# Reshaping an antibody Fv against a STAS domain protein

The target is a STAS domain-containing protein from Acidithiobacillaceae.

Target sequence: MPAEATWERDSGGGLLLCGDWRLRPLDQVLRRGAGSLLRQRWEYLSFTKVTALDSATLAFVLDWQSAQRALGSPAELRDPPQTLLDLAKLYGLTQLWQENIHA

Starting Fv, numbered sequentially along each chain: VH: QVQLVQSGAEVKKPGSSVKVSCKASGGKSKRYYLSWVRQAPGQGLEWMGGIYGKNGIANYAQKFQGRVTITADESTSTAYMELSSLRSEDTAVYYCARGNGGVPPDDAQVWGKGTTVTVSS VL: QSVLTQPPSVSAAPGQKVTISCSGSSSNIEDGLASWYQQLPGTAPKLLIYDNDKRPSGIPDRFSGSKSGTSATLGITGLQTGDEADYYCGTDDGNHPIGWVFGGGTKLTVL

Backbone model:
Amino acid sequence: MPAEATWERDSGGGLLLCGDWRLRPLDQVLRRGAGSLLRQRWEYLSFTKVTALDSATLAFVLDWQSAQRALGSPAELRDPPQTLLDLAKLYGLTQLWQENIHA
Amino acid sequence: QVQLVQSGAEVKKPGSSVKVSCKASGGKSKRYYLSWVRQAPGQGLEWMGGIYGKNGIANYAQKFQGRVTITADESTSTAYMELSSLRSEDTAVYYCARGNGGVPPDDAQVWGKGTTVTVSS
Amino acid sequence: QSVLTQPPSVSAAPGQKVTISCSGSSSNIEDGLASWYQQLPGTAPKLLIYDNDKRPSGIPDRFSGSKSGTSATLGITGLQTGDEADYYCGTDDGNHPIGWVFGGGTKLTVL
Repeated sequence: MPAEATWERDSGGGLLLCGDWRLRPLDQVLRRGAGSLLRQRWEYLSFTKVTALDSATLAFVLDWQSAQRALGSPAELRDPPQTLLDLAKLYGLTQLWQENIHA
Repeated sequence: QVQLVQSGAEVKKPGSSVKVSCKASGGKSKRYYLSWVRQAPGQGLEWMGGIYGKNGIANYAQKFQGRVTITADESTSTAYMELSSLRSEDTAVYYCARGNGGVPPDDAQVWGKGTTVTVSS
Repeated sequence: QSVLTQPPSVSAAPGQKVTISCSGSSSNIEDGLASWYQQLPGTAPKLLIYDNDKRPSGIPDRFSGSKSGTSATLGITGLQTGDEADYYCGTDDGNHPIGWVFGGGTKLTVL
């Protein structure tokens, strides 16, 4: 089964990630216009169709959220897999999801 | 399904301002980004700026920063572009265009028919 | 001149194929999503291709888009006299959070 990252425009104005978003497939999608995914304003980022992820996926999500906040978006994540949440906790980044606030 | 209806042609003197309107009709969109694009006679398309109708945030091409103001009135589904300190080189057709929620264009993008602005003494 | 470079004109006979190139940079064509527009004489532009290679509803599959590196390409097969128009590429520009740039346009003549 080939590893491939794709994306779709969701009807609610969200960015829907599809497939394998680990380092190699992610690098390939970045070379085909990922700058637009950051520069466009999106209502949310959805993970319902993600099949695999790693720390490169987390880096993309953080870049995406930073860009969206600069555009006035709430930078909402929908259905983040537990593995993504665990990676964020491992790297001390849970404050980006407010519900894990620690002073 | 949605159509963009623009205000009529205008003839202006140098140094004055023009305000062009763009009203959405034939449907309702809950979010949009509306762009203004102009085309001088015999020349290509030039993006001037745009506005996100949901929150009223406008962005401007550097060339027009300081001379253009883009606004939206959500209650009338109408966007406006005002260009000040007009010169003869501002003579052009001014188009509005919009898509669903984002920039750049998507499957739902529509264009108005254009508003001719002529600047002459 | 334009940030995105297109040939000023191209021509071909009915039934033939043409391509129109759009040369940009790493910050726009390569990093962004390319679009193509058709402008028939005296009319507003019409979207032909978005997201590099997707067609809006109602655009026939003889129109195609592709991107390689810093260059985007519009392909038109089965040329018809009604395809005679100006064609523009466009993309967002990574030098601005929201910013759009167009190519200078290509006049297609169908002889």

All structures and changes in binding here are predictions, not measurements.

## The light-chain loops and their heavy-chain neighbours

Light N52 hydrogen-bonds to the backbone of target R32. Does light N52→Q weaken predicted binding?

Result: Yes, greatly. The variant cannot be placed reliably; perhaps the longer amide does not fit.

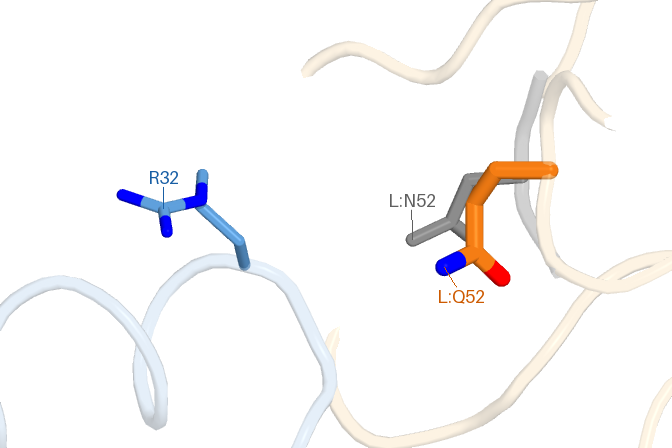
Light N52→Q beside target R32, with the old side chain gray, the new one orange and the target blue. These views use one predicted model apiece and draw its polar contacts as dashes; the text goes by what most predictions agree on, which may be fewer bonds.

Light L33 rests against target W7, G33 and S36, while light E30 and P97 only graze the surface. Would light E30→N + L33→W + P97→R be expected to hold more firmly?

Result: No, far less firmly, with no dependable pose. Tryptophan may crowd the site, but no swap is isolated.

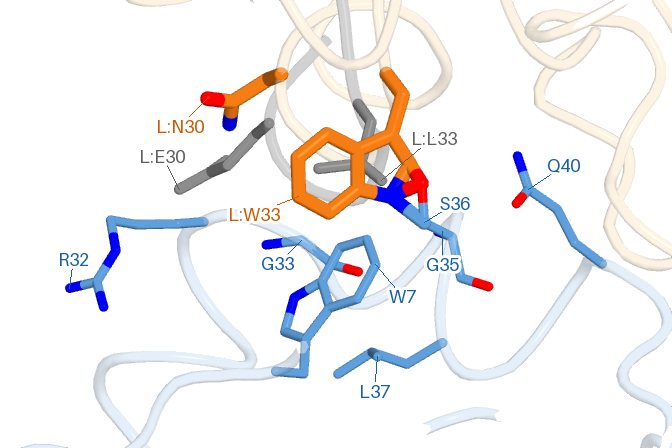
Light L33→W + E30→N near target W7, G33 and S36.

Heavy Y52 hydrogen-bonds to target R41 and E43, heavy P104 has no stable partner, and light L33 meets target W7. Should heavy Y52→D + heavy P104→M + light L33→S bind worse than the incumbent, the best design so far?

Result: Yes, far worse in the model, and its placement is uncertain. Losing the tyrosine ring or the leucine's greasy surface could be responsible.

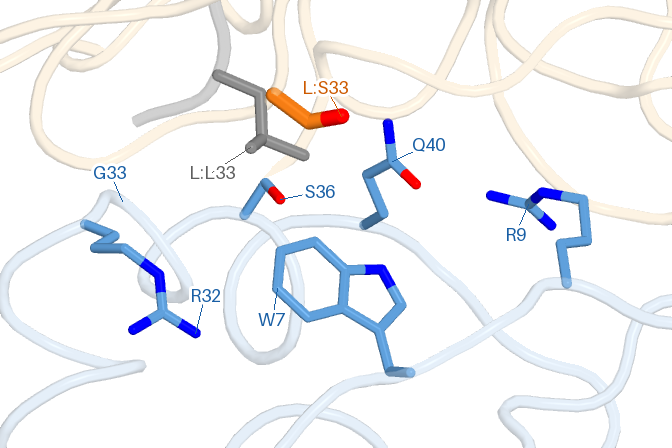
Light L33→S near target W7, G33 and S36.

Light D51, in CDR-L2, lies against target W7 and forms a salt bridge with R9. Is light D51→E predicted to make a weaker binder?

Result: Yes, weaker. Glutamate keeps the bridge but leaves W7, suggesting that length matters as well as charge.

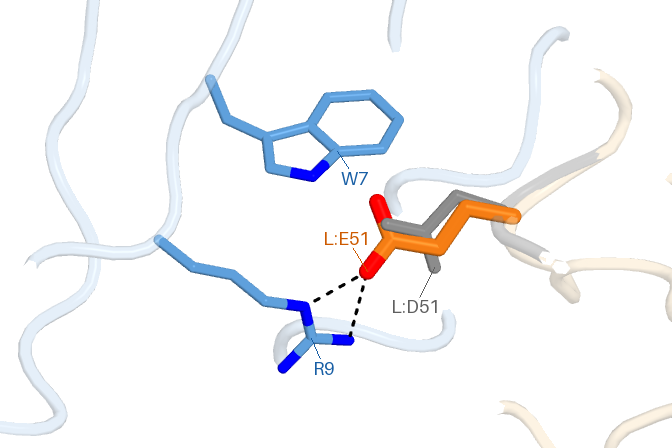
Light D51→E with target W7 and R9.

Light D92 bonds to target S36 and R39, light G32 skims that helix, and heavy P104 is unengaged. Would heavy P104→Y + light G32→L + light D92→N tighten the modelled grip?

Result: No, it loosens greatly, and no trustworthy complex emerges. The lost charge and added bulk are both suspects.

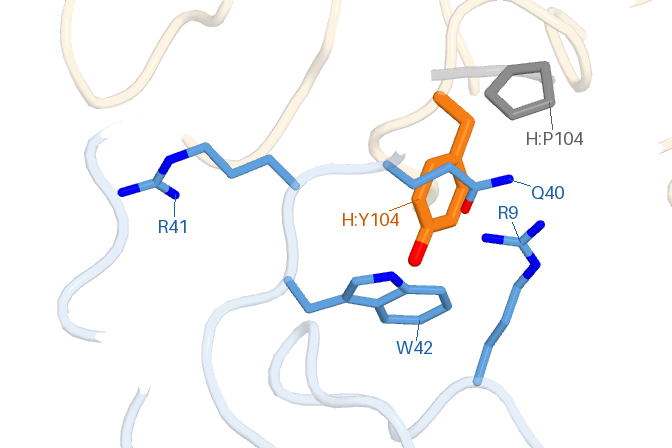
Heavy P104→Y laid onto the earlier pose, near target Q40, R41 and W42.

Light E30 brushes target R31, R32 and G33. Should light E30→G bind worse?

Result: No, it is predicted to bind about as well, so the incumbent stays. Glycine also just skims the target, implying that the glutamate adds little.

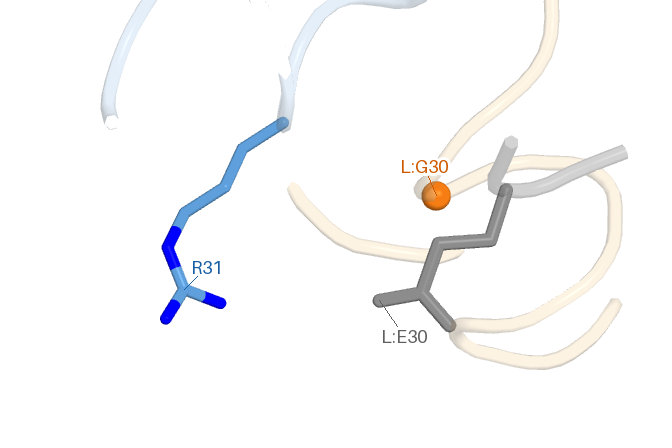
Light E30→G near target R31.

Heavy V103 grazes target Q40, light L33 meets target W7, and light I98 leans on target L71. Does heavy V103→Y + light L33→F + light I98→D weaken computed binding?

Result: Yes, severely, leaving the pose unresolved. The rings may be too large, or aspartate may suit a leucine neighbour poorly.

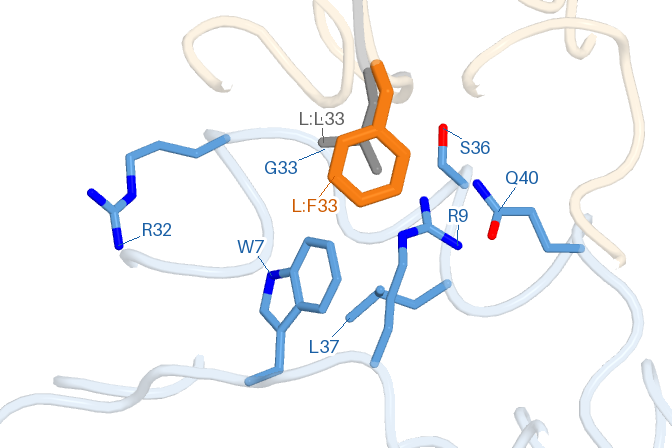
Light L33→F laid onto the earlier pose, near target W7, G33 and S36.

Light L33 and D51 both contact target W7, and light H96 brushes target R39. Would light L33→N + D51→M + H96→Y hold more firmly?

Result: No, much less firmly by prediction, with no reliable placement. Disturbing both partners of W7 and removing the acid facing target R9 may explain it.

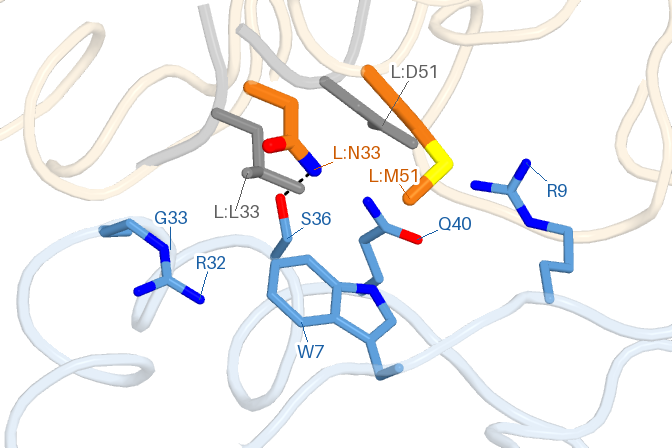
Light L33→N + D51→M near target W7 and R9.

## Around target R41 and R39

Heavy N55, in CDR-H2, makes only glancing contact with target R41 and L71. Should heavy N55→D bind worse than the incumbent?

Result: No, it is predicted to bind better and becomes the incumbent. Aspartate forms a salt bridge with R41, probably gaining by adding charge with almost no change in shape.

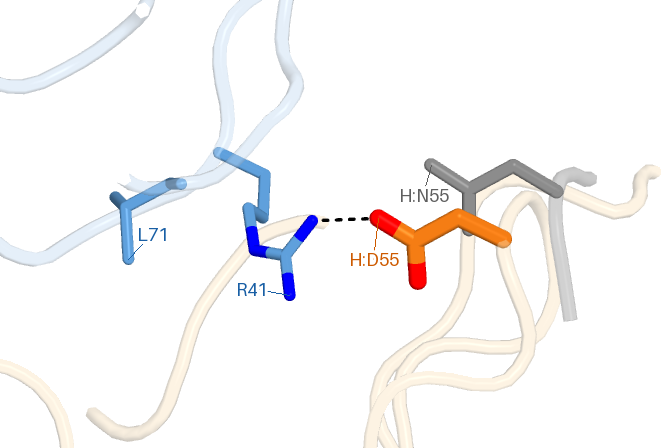
Heavy N55→D with target R41 and L71.

Light D92, in CDR-L3, forms a salt bridge with target R39. Does light D92→H make a weaker binder?

Result: Yes, a much weaker one in the model. Histidine merely rests against R39 and the pose shifts: heavy D106 gains a hydrogen bond to target Q40, while light N52 loses its bond to target R32. The missing negative charge is the likely cause.

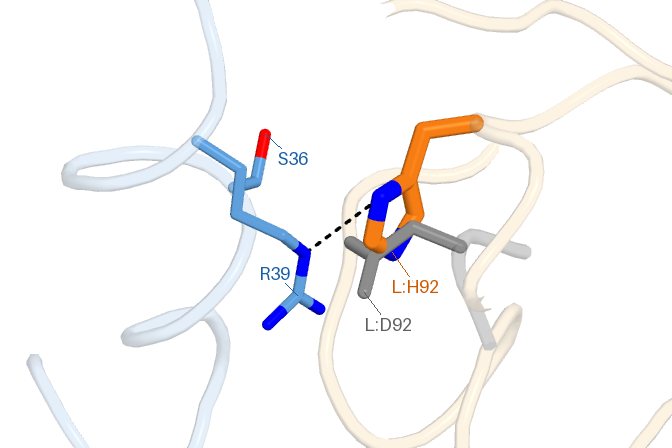
Light D92→H with target S36 and R39.

Light H96 has no lasting target contact in the incumbent. Would light H96→T be expected to hold more firmly?

Result: Yes, more firmly, and the swap is carried forward. Threonine only grazes target R39, so the contacts do not explain the gain.

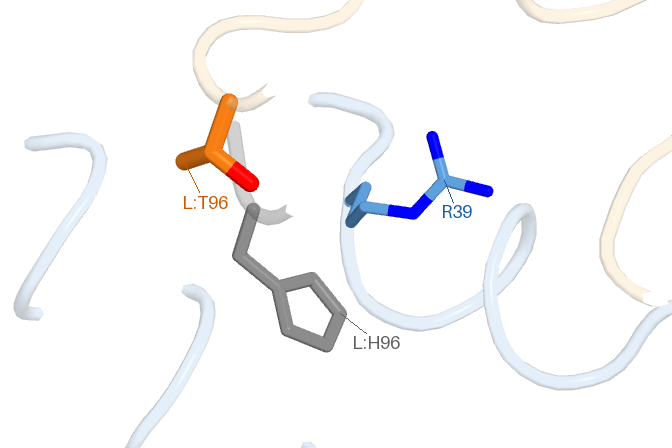
Light H96→T near target R39.

## The heavy-chain loops and their light-chain neighbours

Heavy P105 brushes target R9, heavy D106 lies against it, and light N52 bonds to target R32. Should heavy P105→L + heavy D106→G + light N52→D bind worse?

Result: No, the prediction is about the same, and the incumbent stays. None of the new residues engages the target, but heavy V103 replaces heavy P104 against target Q40, and light E30 bonds to the backbone of target G33. These adjustments may offset the losses.

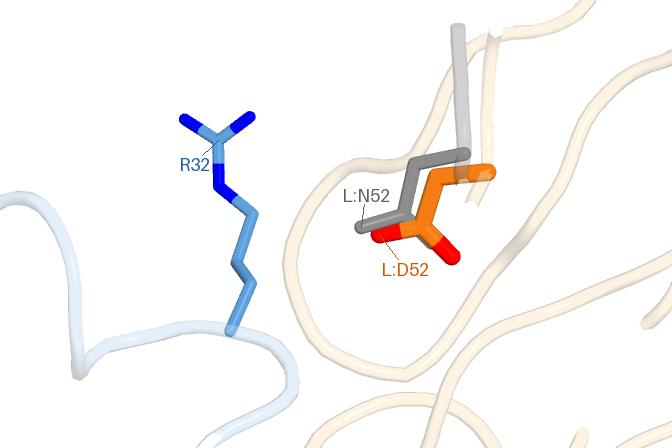
Light N52→D near target R32.

Heavy K54 and D55 form salt bridges with target E43 and R41 respectively, while light D53 is unengaged. Does heavy K54→Y + heavy D55→S + light D53→Y weaken predicted binding?

Result: Yes, greatly. The replacements find no steady partners, and heavy R31 lets go of target S11 and G13. Losing the charge pairs is a plausible cause.

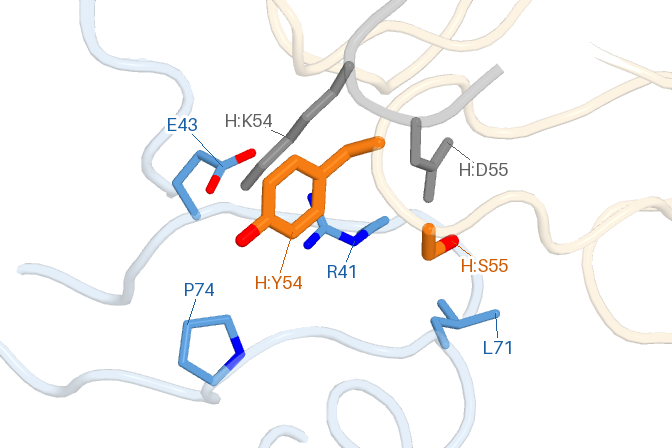
Heavy K54→Y + D55→S near target R41 and E43.

Heavy P104, in CDR-H3, now rests on target Q40. Would heavy P104→T give a firmer modelled hold?

Result: No, a less firm one. Threonine makes no stable contact, and although heavy D106 gains a salt bridge to target R9, heavy R31 and light D31 lose backbone bonds to the target. Proline may help by fixing the loop's shape.

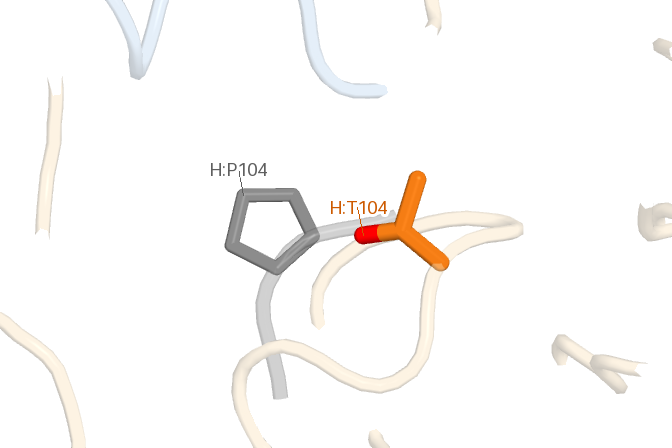
Heavy P104→T, with the old binder laid onto the new pose and no target residue close enough to draw.

Heavy I57 grazes target R41, heavy G101 has no steady partner, and light D92 bonds to target S36 and R39. Should heavy I57→D + heavy G101→N + light D92→E bind worse than the incumbent?

Result: No, it is expected to bind better, and all three swaps are kept. Heavy D57 adds a salt bridge to R41, heavy N101 hydrogen-bonds to the R41 backbone and lies against target W42, and light E92 preserves the aspartate's bonds. Fuller engagement of R41 probably helps, though no swap can be credited alone.

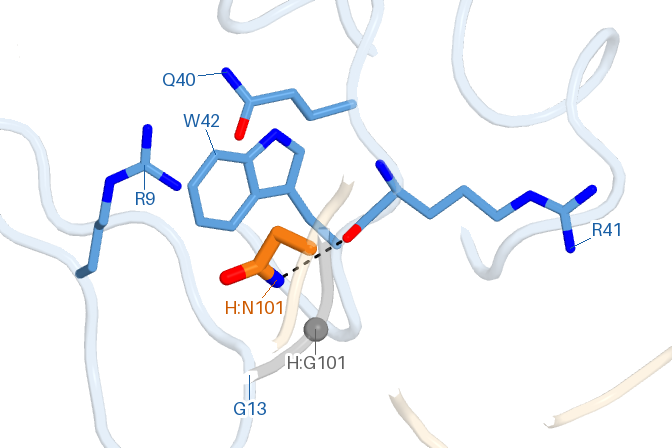
Heavy G101→N with target Q40, R41 and W42.

## From target R41 across to W7

Heavy D55 and N101 hold target R41, and light D51 engages target W7 and R9. Is heavy D55→E + heavy N101→V + light D51→N predicted to make a weaker binder?

Result: Yes, far weaker, with no credible pose. Any swap could contribute: glutamate changes reach, valine lacks a polar side chain, and asparagine lacks charge.

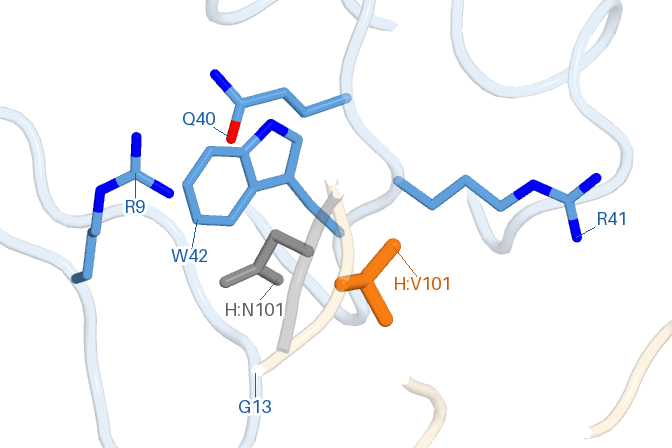
Heavy N101→V laid onto the earlier pose, near target R41 and W42.

Light L33, in CDR-L1, still nestles against target W7, G33 and S36. Would light L33→G be expected to hold more firmly?

Result: No, far less firmly, and the complex becomes uncertain. Removing the side chain probably leaves a gap against W7 and the helix.

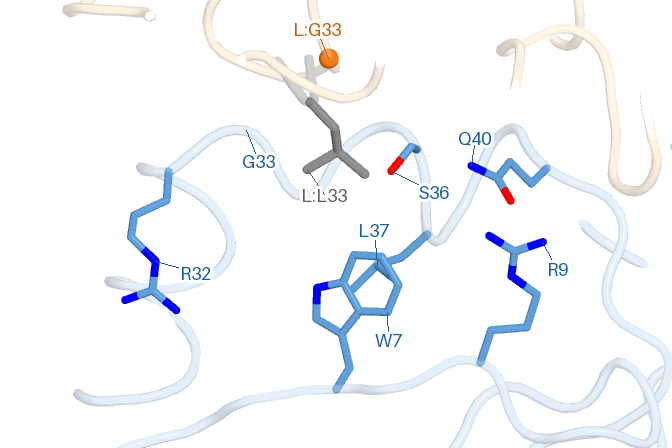
Light L33→G near target W7, G33 and S36.

Light D51 lies against target W7, hydrogen-bonds to it and pairs with target R9. Should light D51→I bind worse?

Result: Yes, far worse by prediction. Isoleucine still touches W7, but the hydrogen bond and salt bridge vanish, and heavy D106 also leaves R9. Nonpolar contact alone appears insufficient here.

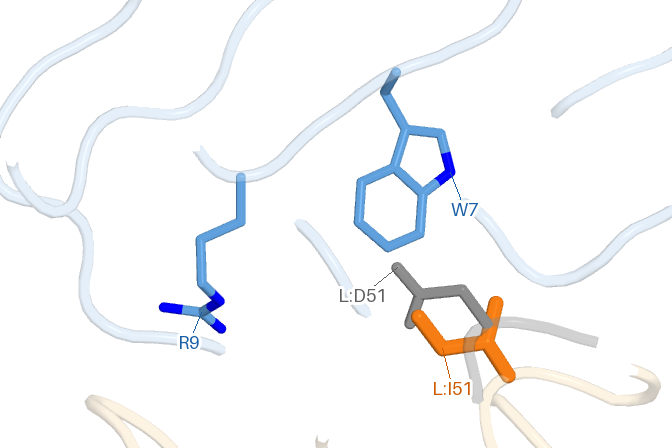
Light D51→I with target W7 and R9.

## The whole interface

The best design carries heavy N55→D + I57→D + G101→N and light D92→E + H96→T. It is predicted to bind far better than the start, with a confidently modelled interface.

Final sequence: VH: QVQLVQSGAEVKKPGSSVKVSCKASGGKSKRYYLSWVRQAPGQGLEWMGGIYGKDGDANYAQKFQGRVTITADESTSTAYMELSSLRSEDTAVYYCARGNNGVPPDDAQVWGKGTTVTVSS VL: QSVLTQPPSVSAAPGQKVTISCSGSSSNIEDGLASWYQQLPGTAPKLLIYDNDKRPSGIPDRFSGSKSGTSATLGITGLQTGDEADYYCGTEDGNTPIGWVFGGGTKLTVL

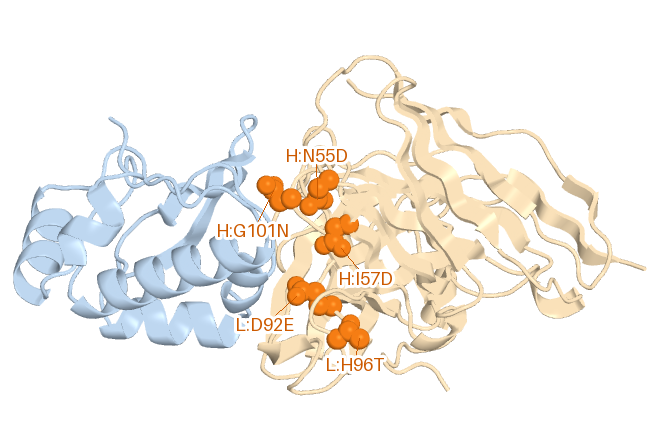
The final complex, with the target pale blue, the binder pale orange and the changed side chains as orange spheres.

What does this target want from a binder? The predictions favor acids facing its arginines: aspartate at light 51 for R9, aspartate or glutamate at light 92 for R39, and aspartate at heavy 55 for R41. Heavy D57 and N101 further engage R41, alongside heavy Y52, though their support comes from a combined variant.

The models also favor leucine at light 33 against target W7 and the helix, proline at heavy 104, and threonine over histidine at light 96. Light 30 tolerates losing its side chain.

They argue against lengthening light D51 or N52, giving up the charge at light 51 or 92, and stripping light 33 to glycine. Every variant that replaces that leucine is predicted to bind far worse, although only the glycine swap isolates it.